# A nanobody on the strands and loops of a glyoxalase family protein

The surface covered by this binder was a stretch of β-strands and adjoining loops on a glyoxalase family protein from Verrucomicrobiota. It offered a mixture of aliphatic, aromatic, polar and charged side chains. The binder was a nanobody (VHH) of 121 residues, with three variable loops, CDR1 to CDR3.

Target sequence: MTQAIAPILDSIGQLEIRVGDLEEARAFYVDALGVEMDSSFGQTMMLRCGDLSIMVQESTTRPIGCPIYFRVDGRVHEVAEHLKANGIHFKSGPSCIVEEFMGKSSWLGFFEDPWGNPLGLMGDMPV

Starting nanobody: QVQLQESGGGLVQAGGSLRLSCAASRSTADVLVTNWYRQPPGMQRELVATIFFDGRIMYADSVKGRFTISRDRARNTVYLQMNSLKPEDTGVYYCNALYYYAEEPEIYEYWGQGTQVTVSS

Predicted structure:
Amino acid sequence: MTQAIAPILDSIGQLEIRVGDLEEARAFYVDALGVEMDSSFGQTMMLRCGDLSIMVQESTTRPIGCPIYFRVDGRVHEVAEHLKANGIHFKSGPSCIVEEFMGKSSWLGFFEDPWGNPLGLMGDMPV
Amino acid sequence: QVQLQESGGGLVQAGGSLRLSCAASRSTADVLVTNWYRQPPGMQRELVATIFFDGRIMYADSVKGRFTISRDRARNTVYLQMNSLKPEDTGVYYCNALYYYAEEPEIYEYWGQGTQVTVSS
């Protein structure tokens, strides 16, 4: 009968990525990665990834961002090959990080955008 | 270079409990996954519990409901709480962790030395 207390912060509304050039960023995120574009204005481009908004901000001050991992369960190898065909260079992987466990394996791959922002591809594959 | 050190193993009667610890010698900020394996006598090593960096947890069916994996970030330590122990839980328990370092873009795998768990009937 005990009910857990609901968290106060329970949803992420938006992420931000800082880039050096919006046209180059559009070629990378929209054309090469296939992330949906909502709009752009000024030095800002707004992307949509599922329910999550990603703000891409052109800036001369660009601290390295937090890693963003795109989840593609069931499609890791297909998506990785597609991204490679579009010019994405995986710095590592995709590699199997948990082998055959409860009917699936878990995979991670790592790459970067042109400005060094860390990105990843993650997912489980059926065995 | 990371060193993993297990502790908490021992001899316990069936129905009892043990808590295993896996202490990392360096920060776990770059850890992708930490696993607990066990090797029963005369058998191959098998995965029993997994905790991912993003917080997802997985258990083998044979331990589900009895074992709990958890993490203490401040101590760089992952725990395996083992309740309702059975003789078939006897074996050497190993901590395993995979790390990713962006500056050296490779996945690095580390193993602890193992800790013996013996469950008497």

All structures and outcomes here were predicted by computation, and none was tested experimentally. Residues were numbered sequentially along each chain, without an antibody numbering scheme. Each trial mutated the best design so far, called the baseline, and was compared with it. The first baseline was the starting nanobody, which could not be placed reliably on the target.

## Side chains of CDR2 and CDR3

In trial 1, M58K was predicted to lower affinity. It put a positive charge in place of a flexible, nonpolar methionine in CDR2. Neither design had a dependable placement, so a dislike of charge at this position was only a tentative inference.

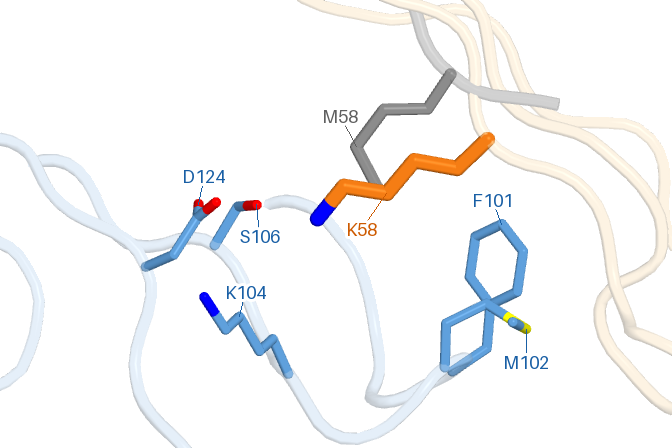
M58K, with the old side chain in gray, the new one in orange, and target residues including Phe101, Met102 and Lys104 in blue. In every panel, a dashed line is a polar contact in that particular model; the text follows the consensus of the predictions, so the two can differ.

The outcome of L98V in trial 2 was a loss of predicted binding. Valine kept this CDR3 position hydrophobic but shortened its reach and moved the branch next to the backbone. No trustworthy contacts were available to show whether either change mattered.

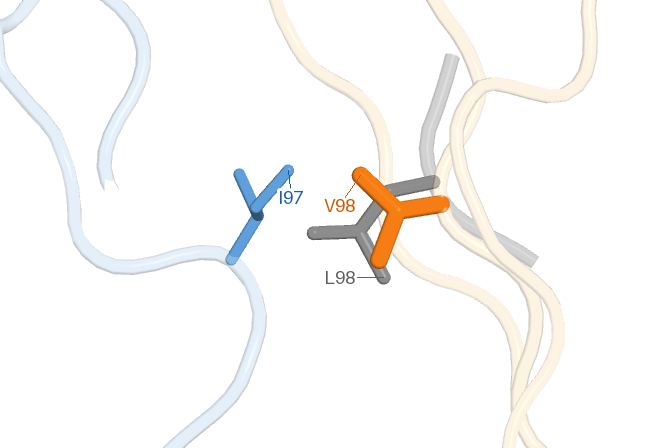
L98V beside target Ile97.

With Y100F included in trial 3, the binder was expected to underperform the baseline. The mutation removed only the hydroxyl from a CDR3 aromatic ring. That suggested a use for the polar group, although the binding geometry remained too uncertain to identify a partner.

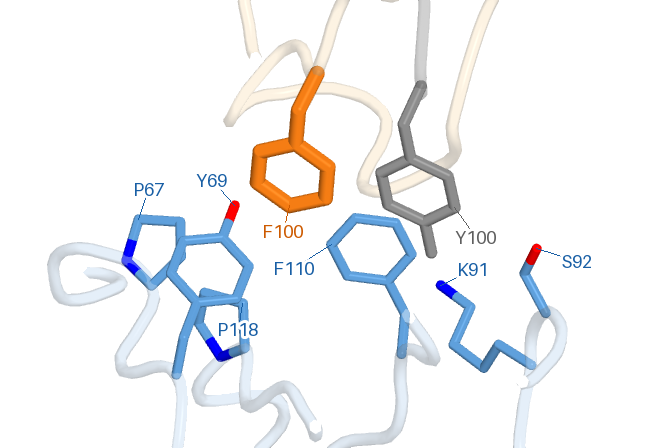
Y100F among target residues including Lys91, Ser92 and Phe110.

With Y59K in trial 4, the modelled binder appeared to hold the target about as tightly as before. Exchanging this CDR2 ring for a charged chain left the placement unresolved, and the starting nanobody remained the baseline.

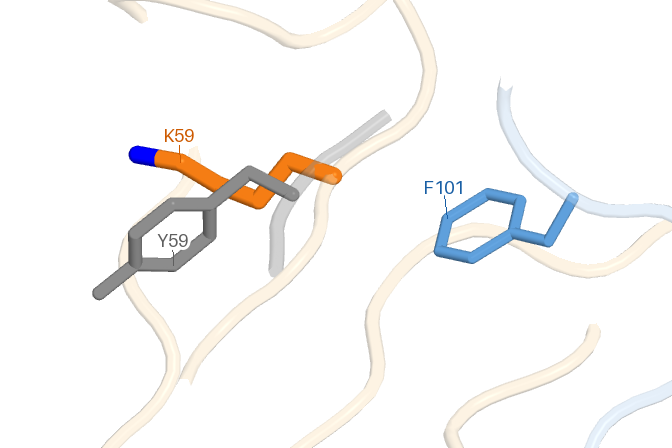
Y59K shown with target Phe101.

## CDR3 and the target's Lys91 loop

I would call A102D/P105G, trial 5, a winner by a large margin for predicted binding. The nanobody now had a well-defined placement. In CDR3, Asp102 formed a salt bridge and a backbone hydrogen bond with target Lys91, despite lying near the like charge of target Glu112. The backbone of binder Gly105 hydrogen-bonded to target Ser92.

Aspartate supplied a charge that alanine lacked, while glycine removed proline's restraint on the backbone. Either could have helped the loop settle, and the trial did not separate them. Both were carried forward.

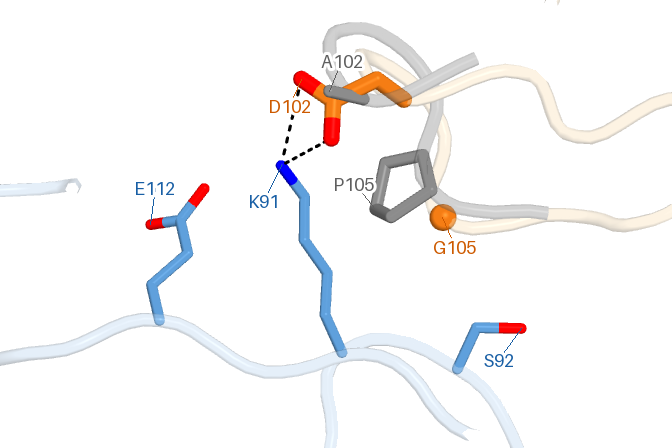
A102D/P105G with target Lys91, Ser92 and Glu112.

Carrying F53L/R56T/D102E in trial 6, the binder formed a far weaker predicted interaction than the baseline and lost its defined placement. In CDR2, Phe53 had rested against target Tyr69, Leu108 and Met122. Binder Arg56, though near the positive target Arg71, had made a salt bridge to target Asp124 and a hydrogen bond to target Ser106. The variant gave up the ring and the positive charge while lengthening the CDR3 acid, so several causes were possible.

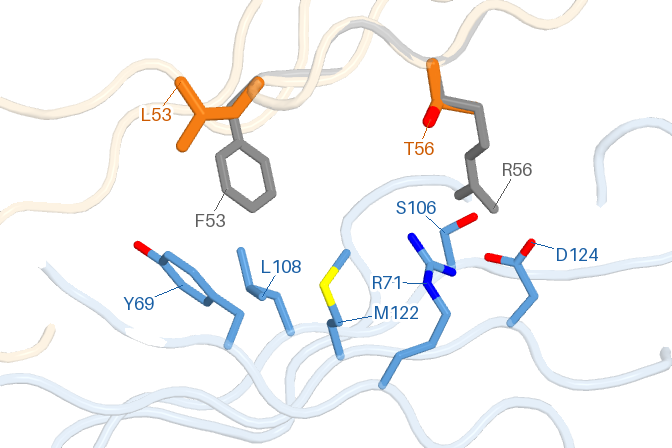
R56T and F53L laid onto the earlier design's pose, with target residues including Tyr69, Arg71, Leu108 and Asp124.

In trial 7, D102Y was computed to reduce affinity. Binder Tyr102 kept the backbone hydrogen bond to target Lys91, lay against target Glu112 and Pro118, and hydrogen-bonded to Glu112 and the target backbone at Gly116. However, the salt bridge disappeared, as did the bond from binder Gly105 to target Ser92. The new contacts apparently did not repay the overall cost of fitting a bulky ring into this loop.

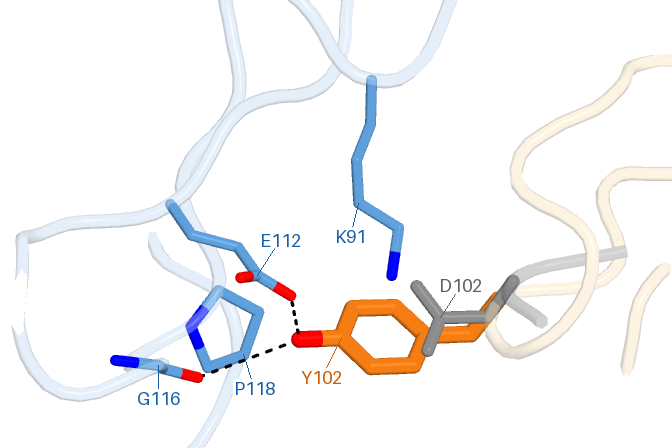
D102Y with target Lys91, Glu112, Gly116 and Pro118.

## The face of the target's strands

The predicted outcome of V33T/F53Y in trial 8 was a large loss of binding, with no reliable placement left. Val33 in CDR1 had contacted target Ile97 and Val98, while binder Phe53 had met target Tyr69, Leu108 and Met122. Each mutation brought a hydroxyl to a largely nonpolar contact. Burying such a group without a partner is costly, which could have explained a penalty at either site.

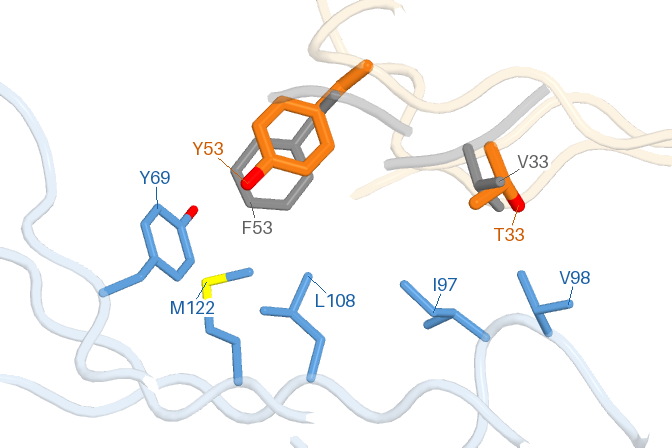
V33T/F53Y with target Tyr69, Ile97, Val98, Leu108 and Met122.

Once D54N/Y100D was included in trial 9, the binder was expected to fall far short of the baseline. Asp54 in CDR2 had formed a salt bridge with target Arg71, which neutral asparagine could not reproduce. Binder Tyr100 had lain against target Ser92 and Phe110, where a small, charged aspartate seemed a poor substitute for a broad ring. The variant could not be positioned with confidence, and either mutation might have been responsible.

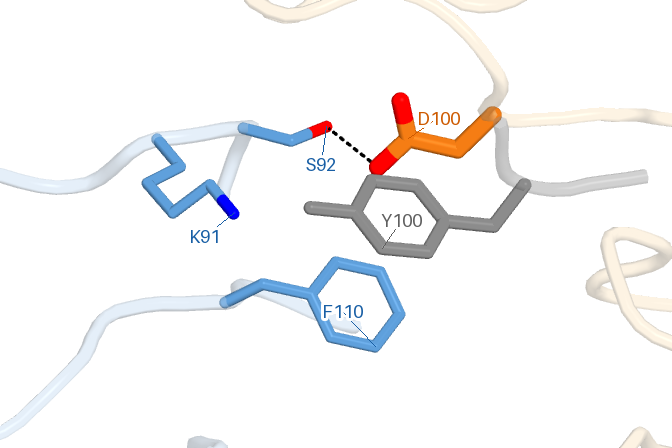
Y100D with target Lys91, Ser92 and Phe110.

With D54L/D102I in trial 10, the modelled binder appeared to bind much less tightly, and its position again became uncertain. Hydrocarbon side chains replaced the acids that had paired with target Arg71 and Lys91. Leaving those positive groups without partners was a plausible cause, though the share of each mutation was unknown.

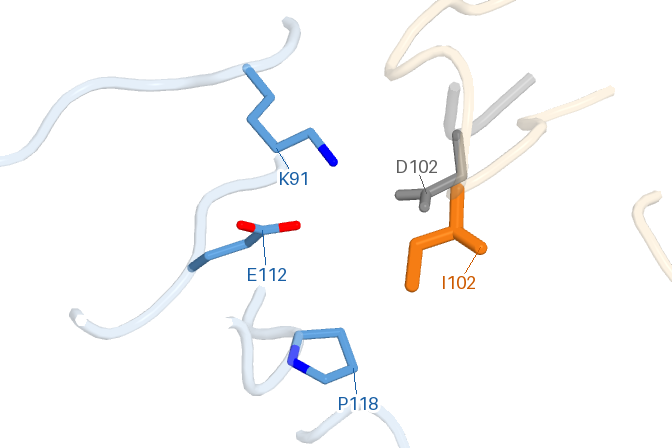
D102I with target Lys91, Glu112 and Pro118.

I would call D30L, trial 11, a winner for predicted binding. Asp30 in CDR1 had made no consistent contact, whereas leucine just grazed target Tyr69 and Phe110. A nonpolar side chain may have suited the edge of these rings better than a charge, but such light contact did not fully explain the gain. Leu30 joined the baseline.

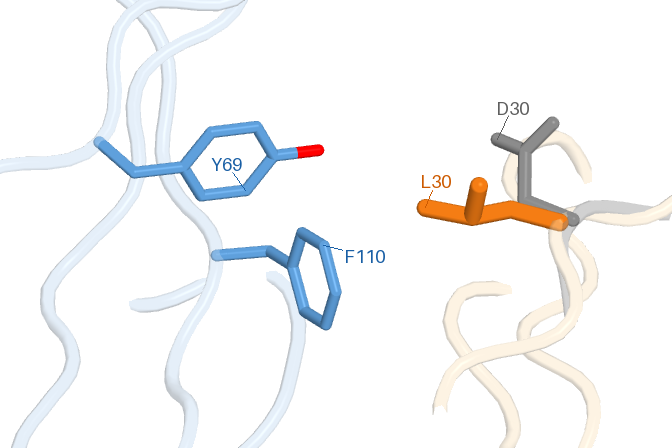
D30L with target Tyr69 and Phe110.

## Around target Ile97 and Val98

Carrying N35V in trial 12, the binder made a much weaker computed interaction than the baseline. Asn35 in CDR1 had only brushed target Val98, and valine made no persistent contact. Farther away, binder Ala60 lost its packing against target Phe101, and binder Asp61 lost its packing against target Met102. Asparagine may therefore have supported the shape or orientation of the binding face while contributing little contact itself.

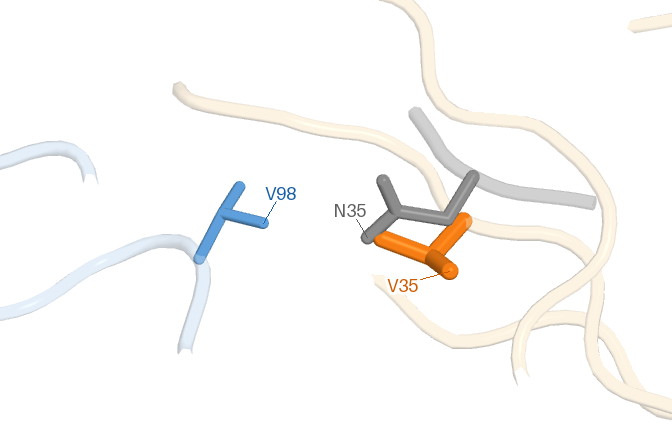
N35V shown with target Val98.

In trial 13, L98H/Y100I was predicted to lower affinity sharply. Binder Leu98 had sat against target Ile97, and binder Tyr100 against target Ser92 and Phe110. Histidine brought polarity to an aliphatic contact, while isoleucine replaced a flat ring with a branched chain. Either could have spoiled the fit of CDR3, but no dependable complex emerged to show how.

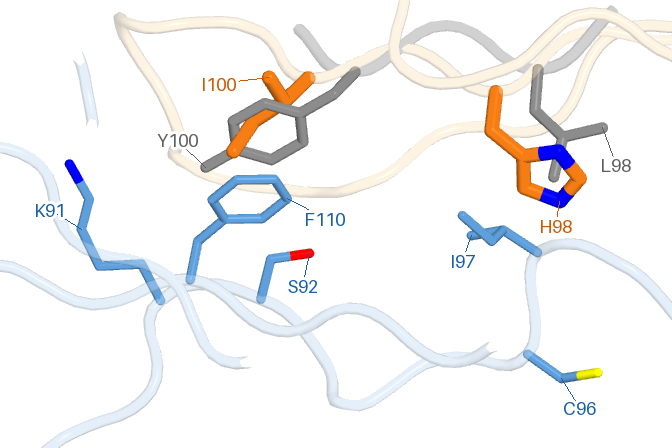
L98H/Y100I with target residues including Ser92, Ile97 and Phe110.

The outcome of L98F in trial 14 was a large loss of predicted binding. Phenylalanine was still hydrophobic, yet with it replacing the leucine that met target Ile97, the binder no longer had a clear placement. Since the smaller valine had also fared worse in the starting design, this position seemed to depend on leucine's size and shape.

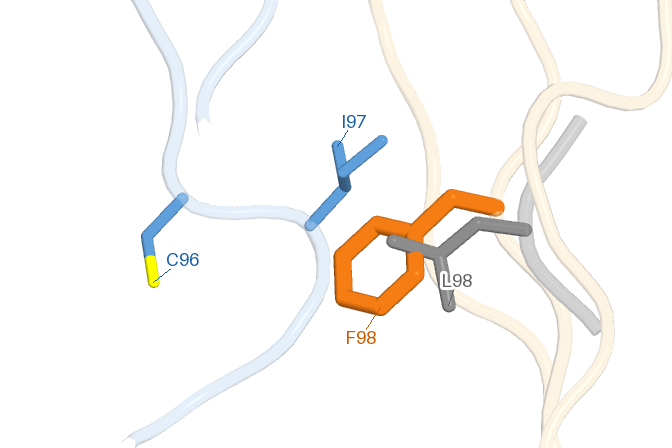
L98F with target Cys96 and Ile97.

## CDR2, from target Arg71 to the Phe101 loop

With D54R/R56S/Y59T included in trial 15, the binder was expected to trail the baseline by a wide margin. Arginine at binder position 54 reversed the charge facing target Arg71, and serine at 56 removed the partner of target Asp124. Binder Tyr59 had only skimmed target Phe101 and Met102. Disrupted charge pairing seemed the likeliest explanation, although the mutations were not separated and the variant's placement was unreliable.

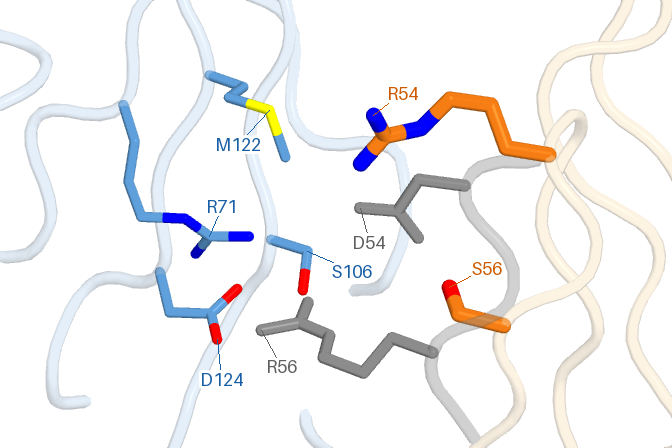
D54R and R56S with target Arg71, Ser106, Met122 and Asp124.

With M58P in trial 16, the modelled binder appeared to bind more tightly. Methionine had contacted target Phe101 and Met102, while proline retained only Phe101. Binder Asp54 gained packing against target Met122, but binder Leu32 lost target Phe110 and binder Asp61 lost target Met102.

These exchanges did not obviously add up to a gain. Proline may have steadied CDR2 while offering the target's ring a compact nonpolar surface, unlike the lysine tried earlier. It was carried forward.

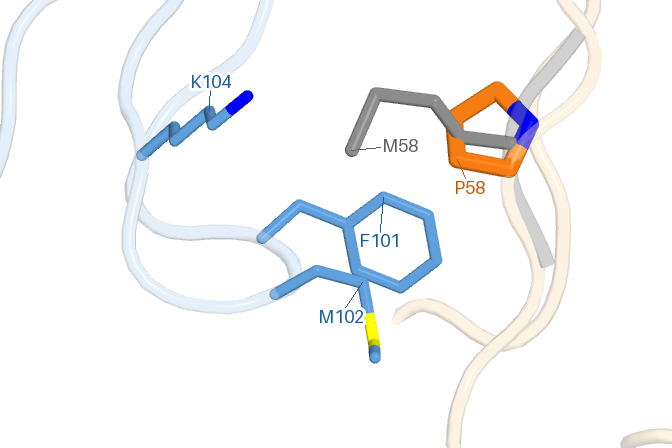
M58P with target Phe101, Met102 and Lys104.

I would call T50V/F52L/D102E, trial 17, a winner for computed binding. In CDR2, Val50 kept threonine's contact with target Phe101 and added target Val98, consistent with a methyl group suiting that patch better than a hydroxyl. Binder Leu52 retained target Val98 but gave up phenylalanine's contacts with target Ile97 and Ser106. In CDR3, Glu102 kept the backbone hydrogen bond to target Lys91, lacked the salt bridge, and remained near target Glu112.

Elsewhere, binder Leu32 and Val33 gained packing against target Phe110 and Ile97, respectively, while binder Asp54 lost target Met122 and binder Gly105 lost its bond to target Ser92. Better hydrophobic fit may have outweighed the losses, but no single mutation could be credited. All three entered the baseline.

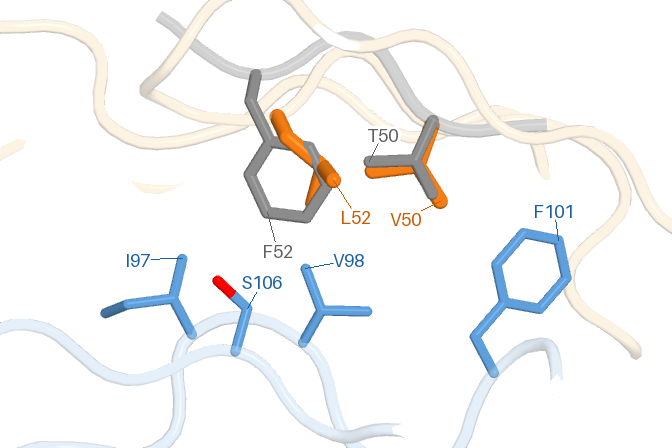
T50V and F52L with target Ile97, Val98, Phe101 and Ser106.

## The rings of target Tyr69 and Phe110

Carrying L30M/F53M/Y100L in trial 18, the binder formed a far weaker predicted interaction than the baseline. Binder Met30 packed against target Phe110, where leucine had made only glancing contact. Binder Met53 still met target Tyr69 and Leu108, and binder Leu100 kept target Phe110 but lost Ser92. Binder Leu32 also lost target Ile97.

Other shifts looked helpful: binder Gly105 regained its bond to target Ser92, and binder Glu102 no longer lay close to target Glu112. The contacts thus did not explain the size of the loss. Replacing two rigid rings with aliphatic chains may have loosened the fit, and the baseline stayed unchanged.

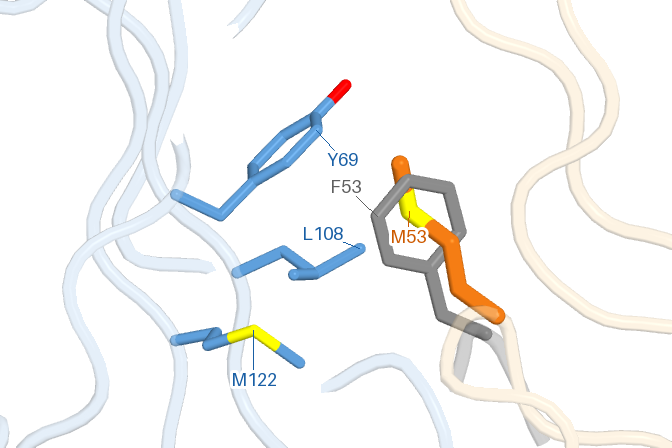
F53M with target Tyr69, Leu108 and Met122.

## The whole interface

The best design was that of trial 17, which differed from the start by D30L/T50V/F52L/M58P/A102E/P105G. Its predicted binding was far better than the starting nanobody's, and its interface was modelled with confidence.

Final nanobody: QVQLQESGGGLVQAGGSLRLSCAASRSTALVLVTNWYRQPPGMQRELVAVILFDGRIPYADSVKGRFTISRDRARNTVYLQMNSLKPEDTGVYYCNALYYYEEEGEIYEYWGQGTQVTVSS

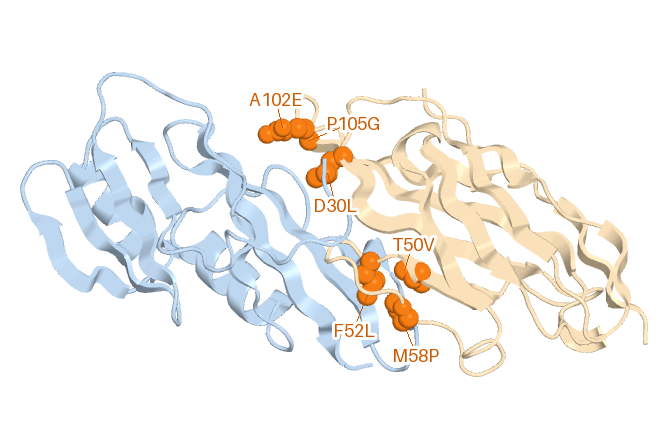
The final complex, with the target in pale blue, the binder in pale orange, and side chains that differ from the start as orange spheres.

The predictions favored a closely fitted nonpolar face. Binder Leu32, Val33, Val50, Leu52 and Leu98 together covered target Ile97 and Val98, with Leu32 also reaching target Leu108 and Phe110. Binder Val50 and Pro58 joined framework Leu47 and Ala60 around target Phe101. Aromatic side chains were preferred at two binder positions: phenylalanine at 53, against target Tyr69 and Leu108, and tyrosine at 100, against target Ser92 and Phe110. Nearby, leucine was preferred to aspartate at binder position 30.

Around that face, the predictions favored complementary charges, with binder Asp54 opposite target Arg71 and binder Arg56 opposite target Asp124, although both were mutated only in combinations. The favored CDR3 carried glycine at 105 and an acid at 102, whose backbone bonded to target Lys91 even without a salt bridge.

The predictions argued against resizing binder Leu98, replacing Tyr100, or putting valine at 35, lysine at 58 or tyrosine at 102. They also disfavored combinations that added polar groups to the nonpolar face or removed the charges from CDR2.